Reading a nanobody interface on a TcaA NTF2-like domain

The surface this nanobody covers is a helix and the strands beside it, on a TcaA NTF2-like domain-containing protein from Bacillaceae. It mixes aromatic and aliphatic side chains with charged ones. All structures and binding effects here are computed, not measured, and may be mistaken.

The target sequence is: MKIKNWAIVFLLSTLVLTGCGDDIGELSDVSEQEVEDVSLFIKEYKEQLVDAVNGGRFNDVEPYLVANTTFYHLVRRYVSDLQNNKRLTLVEQTVLDVKINEHNEYYAHVNEIEETEDKFGQIETIPLDISYVLLPYQDSYRIVTIIKNEQ

The starting nanobody is: QVQLQESGGGLVQAGGSLTLSCAVSGLTFSRYNFGWFRQAPGKEREFVAAIESSGDSTYYTDSVKGRFTISRDNAKNTVFLQMNSLKPEDTAVYYCAAGDERNVFPVPYAAGYEYWGQGTQVTVSS

Backbone model:
Amino acid sequence: MKIKNWAIVFLLSTLVLTGCGDDIGELSDVSEQEVEDVSLFIKEYKEQLVDAVNGGRFNDVEPYLVANTTFYHLVRRYVSDLQNNKRLTLVEQTVLDVKINEHNEYYAHVNEIEETEDKFGQIETIPLDISYVLLPYQDSYRIVTIIKNEQ
Amino acid sequence: QVQLQESGGGLVQAGGSLTLSCAVSGLTFSRYNFGWFRQAPGKEREFVAAIESSGDSTYYTDSVKGRFTISRDNAKNTVFLQMNSLKPEDTAVYYCAAGDERNVFPVPYAAGYEYWGQGTQVTVSS
């Protein structure tokens, strides 16, 4: 019986719980092609999210997300909460820069403007200054999380 | 382990008052937004009130504005909902919820909150 194997599994779980959101690491530039590829991925994600809210399916958003993360479950809940109550529109999306850390995580700084319209025609405008955190997956990406930037 | 434990629910007559409390552990309290949601029998869960991590911004659904007050005590890791002028339509299970201040979803949506309590029953009789 090897106690070390059990301890290794426990340490990996602890590291995931304690370090993910707070240790970005050192950020470096990416190629112009990588900026284009990330920007296209983010645009496609938002198109699928808007479609899912406006009468489509969460299943079409799912391939853009890392499965079983906290963010994955919050996006599913968000789609469910809005589908019968609000129409979503992406008014503006601007990718300001794309960086990568030593852990192969892409950080895309994005400004977005969203609008929601309720069933009474009332419109709320939601400006977002956010960062997409992406991991490479096959020839594309998956979203780990999206977080607000401080002003 | 993150835990949110509501208390202070009960039976009260219309026009009465209750204070709900939510004891929070297992997170850095000052970095979280907190919300109260409620669910009446046969209805969908609805937003009631929220307070941002800074403590300066509060939000209320229209039906409770002027009657309910959300507050937080960072020293005690506790969130409160003061409910005044209670009406029979306020009868519901009330849930405390915690959301990371960096969460990108709007404050009145359940998607803004990663952690939830078990709920406390509030019953308002006429």

Residues are numbered sequentially along each chain, not by an antibody scheme. The binder's CDR3 loop lies across the target's helix from Thr70 to Leu82 and reaches the strand carrying Ile146, Ile147 and Lys148. Each design changes one binder residue in the best design so far.

Can you tell whether the Val104Ala design binds more or less avidly than the starting nanobody? Far less avidly, by prediction. Val104, in CDR3, rests against the target's Ile146, Ile147 and Lys148, and with alanine the binder finds no reliable placement. The branched side chain probably supplies hydrophobic contact that a lone methyl group cannot.

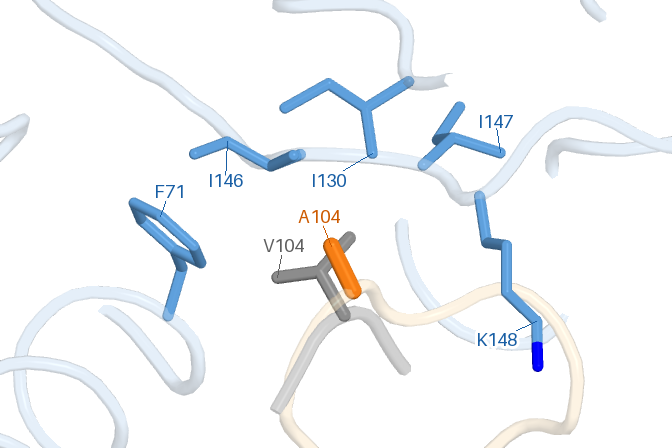
Val104Ala beside the target's Phe71, Ile130 and Ile146 to Lys148, with the old side chain gray, the new one orange and target residues blue. Dashes in these pictures mark polar contacts in a single prediction; the discussion ignores those that don't recur across predictions.

What is the verdict on Ala110Tyr? Very unfavourable, with much weaker predicted binding. Ala110 sits in CDR3 against the target's Arg77, and tyrosine leaves the modelled complex uncertain. A large ring probably has no room so close to the helix.

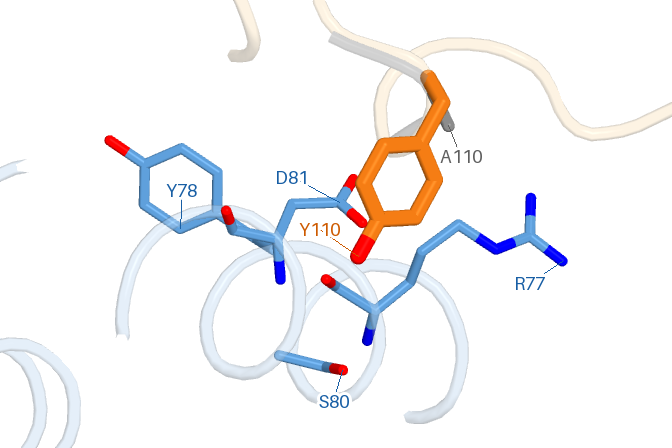
Ala110Tyr laid onto the earlier design's pose, with the target's Arg77, Tyr78, Ser80 and Asp81.

Might the Ala110Ser design be expected to bind more poorly? No; it should bind better. Serine preserves the contact with the target's Arg77, adds backbone hydrogen bonds to Arg77 and Asp81, and offers its hydroxyl to Asp81. A small residue that lets the loop hydrogen-bond to this charged patch seems to suit it. Ser110 is carried forward.

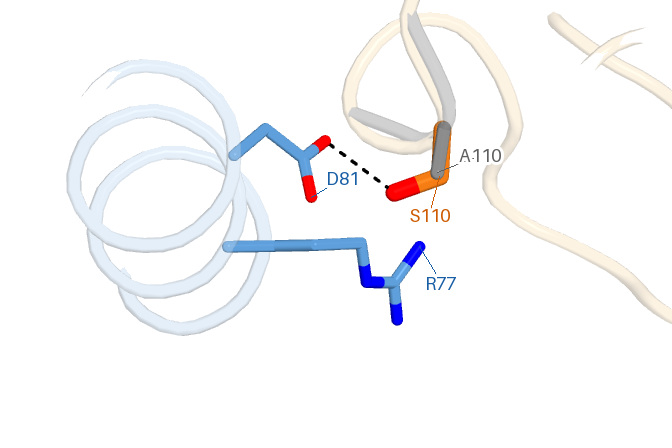
Ala110Ser with the target's Arg77 and Asp81.

Is predicted binding better after Glu114Leu, or not? It is worse. Glu114, late in CDR3, lies against the target's Thr70 and Leu74, whereas leucine reaches only Thr70. The binder's Tyr109 gains contact with the target's Asp81, evidently too little to compensate. A hydrophobic neighbour does not guarantee that a hydrophobic replacement will fit.

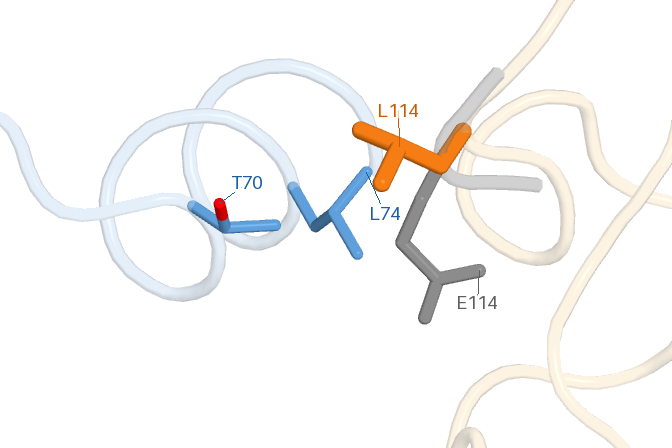
Glu114Leu with the target's Thr70 and Leu74.

Would you expect Ala111Ile to bind more or less avidly than the best design so far? Much less avidly, the prediction says. Ala111 nestles against the target's Arg77 and Tyr78, and the isoleucine design has no dependable binding arrangement. Its branched side chain probably pushes CDR3 away from the helix.

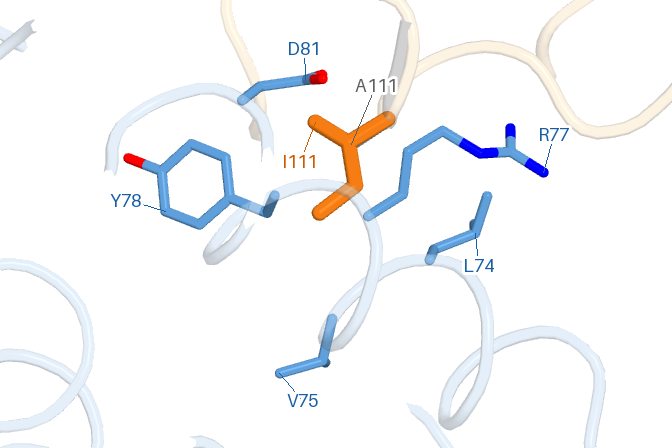
Ala111Ile laid onto the earlier design's pose, with the target's Leu74, Val75, Arg77, Tyr78 and Asp81.

How should we judge Phe105Arg? Unfavourably, as modelled binding is far weaker. The ring of Phe105, in CDR3, meets the target's Phe71, Leu74, Val75 and Tyr78. With arginine, no trustworthy complex emerges. A flexible, charged side chain is probably a poor substitute for a flat ring on this largely nonpolar surface.

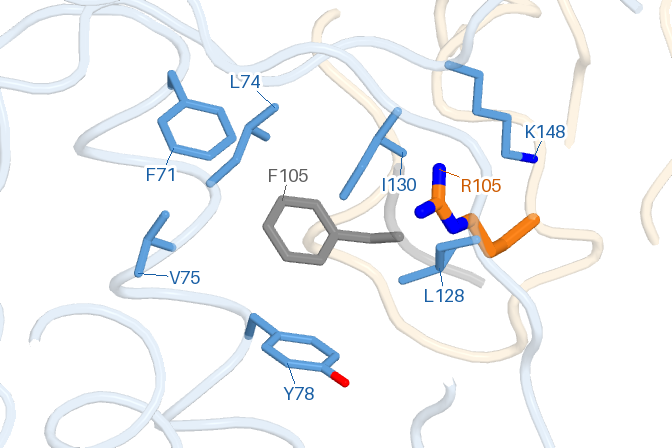
Phe105Arg laid onto the earlier design's pose, with target residues including Phe71, Leu74, Val75 and Tyr78.

Might Arg102Ala weaken binding? Yes, much poorer binding is expected. Arg102, in CDR3, leans on the target's Ile147 and makes a backbone-to-backbone hydrogen bond with Lys148. Alanine keeps that bond but loses Ile147, while the binder's Tyr109 picks up the target's Tyr78. Arginine's long side chain seems to matter as a packing surface.

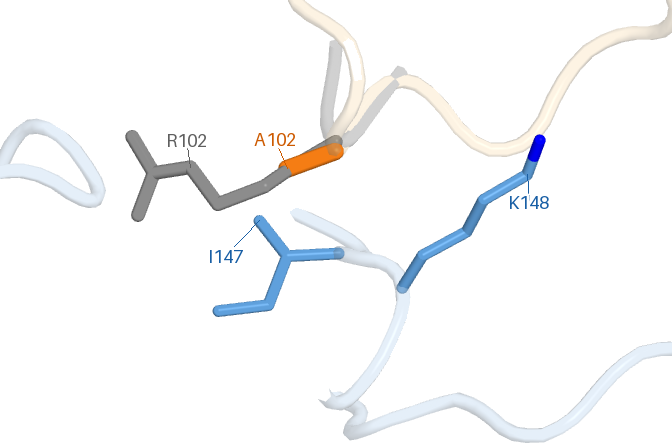
Arg102Ala with the target's Ile147 and Lys148.

Does Arg31Trp improve predicted binding, or not? It makes it worse. Arg31, in CDR1, only grazes the target's Glu150, and tryptophan only grazes Thr18. A weak charge attraction may be lost, but such faint contacts do not really explain the decline.

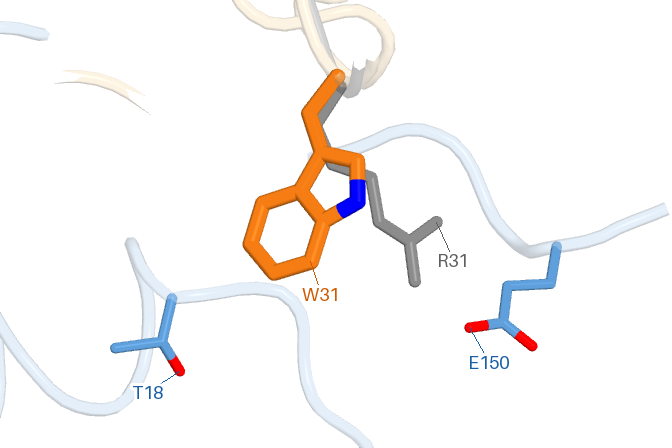
Arg31Trp with the target's Thr18 and Glu150.

Can you say whether Pro108Tyr binds more or less avidly than the best design so far? More avidly, according to the prediction. Pro108, in CDR3, has no lasting contact with the target, whereas tyrosine lies against the target's Glu124 and hydrogen-bonds to it. The binder's neighbouring Tyr109 also gains the target's Tyr78 and Asp81. The benefit may come both from the longer, polar-tipped side chain and from a resettled loop. Tyr108 is carried forward alongside Ser110.

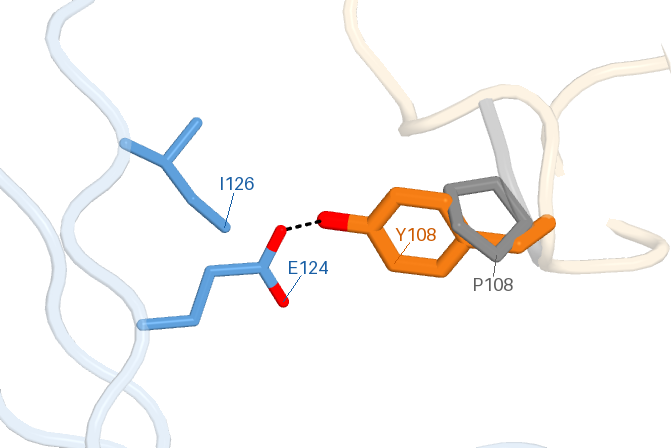
Pro108Tyr with the target's Glu124 and Ile126.

What is the verdict on Tyr115Phe? Neutral, with predicted binding about unchanged. Neither ring makes consistent contact with the target from this spot at the end of CDR3, so the hydroxyl apparently contributes little. Tyr115 stays.

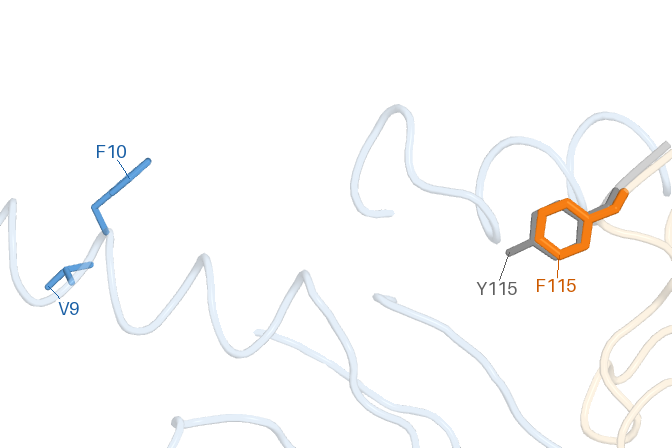
Tyr115Phe with the target's Val9 and Phe10.

Would the Asn103Arg design be expected to bind more poorly? Yes, it should. Asn103, in CDR3, merely brushes the target's Leu74 and Lys148, and arginine settles against Leu74. But the binder's Val104, Tyr109 and Ser110 lose their packing against the target's Lys148, Asp81 and Arg77, respectively. The longer side chain seems to gain its own contact by displacing the rest of the loop.

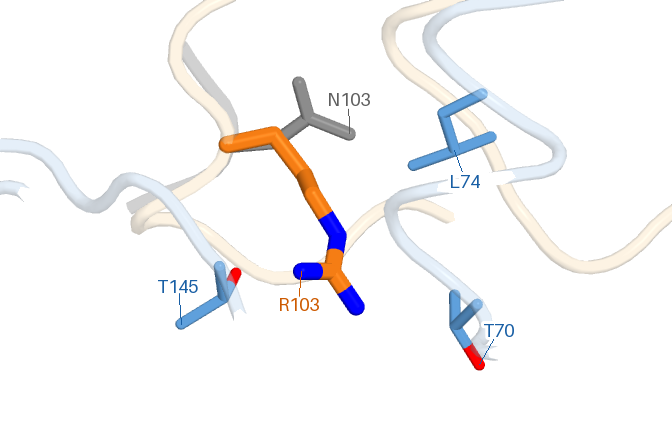
Asn103Arg with the target's Thr70, Leu74 and Thr145.

Is modelled binding better after Phe105Leu? No, it is far worse. Leucine keeps the position hydrophobic, yet the binder no longer docks convincingly. Taken with the arginine result, this suggests that the target's Phe71, Leu74, Val75 and Tyr78 need the size and flat shape of the ring as well as its nonpolar character.

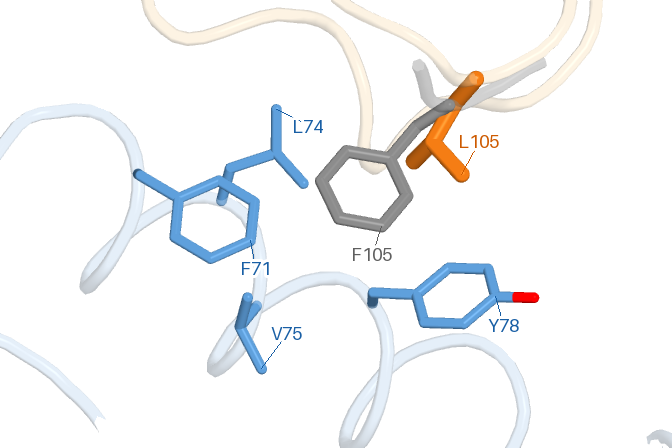
Phe105Leu with the target's Phe71, Leu74, Val75 and Tyr78.

Would you guess that Ser110Gly binds more or less avidly than the best design so far? About equally avidly, by prediction. Glycine gives up the packing against the target's Arg77 and the side-chain hydrogen bond to Asp81, but retains the backbone bond to Asp81. The hydroxyl therefore looks dispensable. What serine and glycine share, and alanine lacked, is that backbone bond, which may be the real advantage. Ser110 stays.

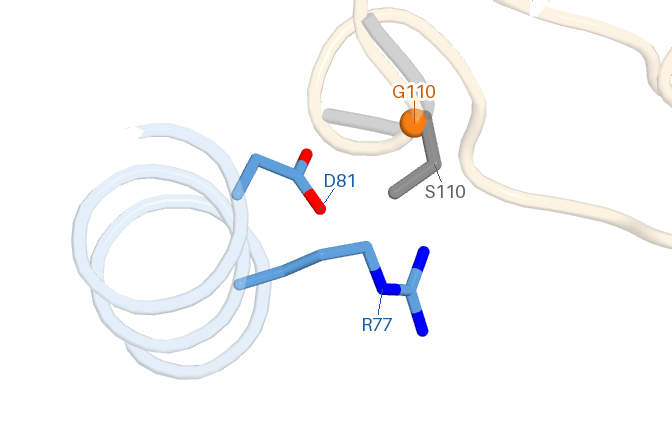
Ser110Gly with the target's Arg77 and Asp81.

What should we make of Pro106Leu? It is very unfavourable, with far weaker computed binding. Pro106 only skims the target's Tyr78 and Ile126, yet with leucine the binder's position becomes uncertain. The contacts alone do not account for this. Proline's rigid backbone may hold the CDR3 shape that presents the adjacent Phe105.

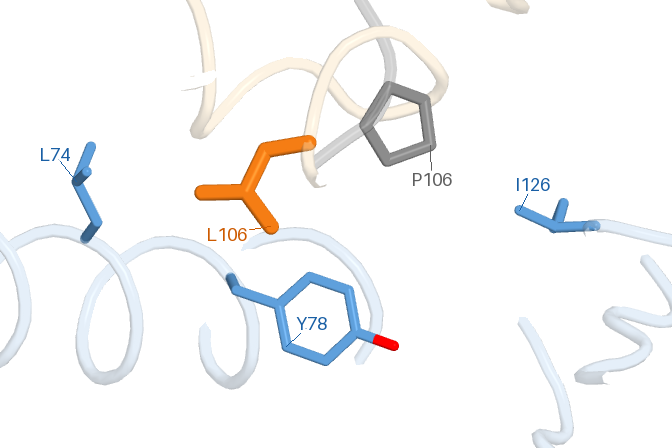
Pro106Leu with the target's Leu74, Tyr78 and Ile126.

Might Glu101Arg be expected to bind more poorly? No; binding should be similar. Glu101, in CDR3, has only a glancing contact with the target's Lys148, while arginine forms a salt bridge with Glu150. Exposed salt bridges often add little because water already satisfies both charges, which may apply here. Glu101 stays.

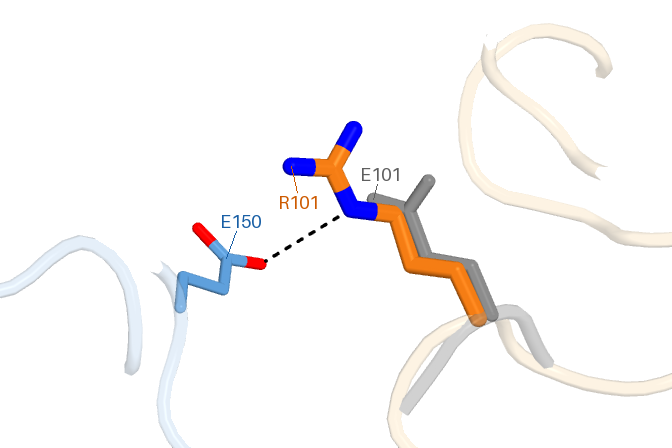
Glu101Arg with the target's Glu150.

The best design overall carries Ala110Ser and Pro108Tyr. It has a confidently modelled interface and is predicted to bind far better than the starting nanobody.

Its sequence is: QVQLQESGGGLVQAGGSLTLSCAVSGLTFSRYNFGWFRQAPGKEREFVAAIESSGDSTYYTDSVKGRFTISRDNAKNTVFLQMNSLKPEDTAVYYCAAGDERNVFPVYYSAGYEYWGQGTQVTVSS

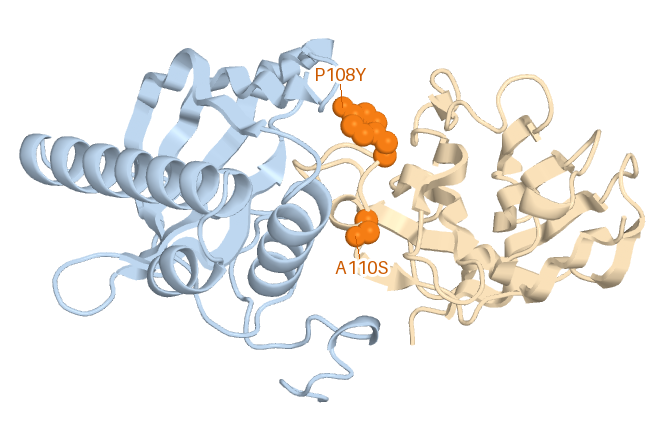
The final complex, with the target pale blue, the binder pale orange and the side chains that differ from the start as orange spheres.

For this target, the predictions favour an interface carried by CDR3. They call for the aromatic ring of Phe105 on the target's Phe71, Leu74, Val75 and Tyr78, the branched Val104 against Ile130 and Ile146 to Lys148, and the long Arg102 over Ile147. Next to the target's Arg77 and Asp81, they favour small residues: serine or glycine at binder position 110 and alanine at 111. Tyr108 extends the interface to the target's Glu124, and Glu114 is preferred to leucine beside Thr70 and Leu74. The binder's Tyr109 and Tyr113 hydrogen-bond to the target's Lys86 and Arg77, though neither was varied.

The predictions argue against trimming Arg102 or Val104, removing the ring at 105, adding bulk at 103, 110 or 111, and putting leucine in place of Pro106 or tryptophan in place of Arg31. A new contact appears most useful when the rest of the loop keeps its hold.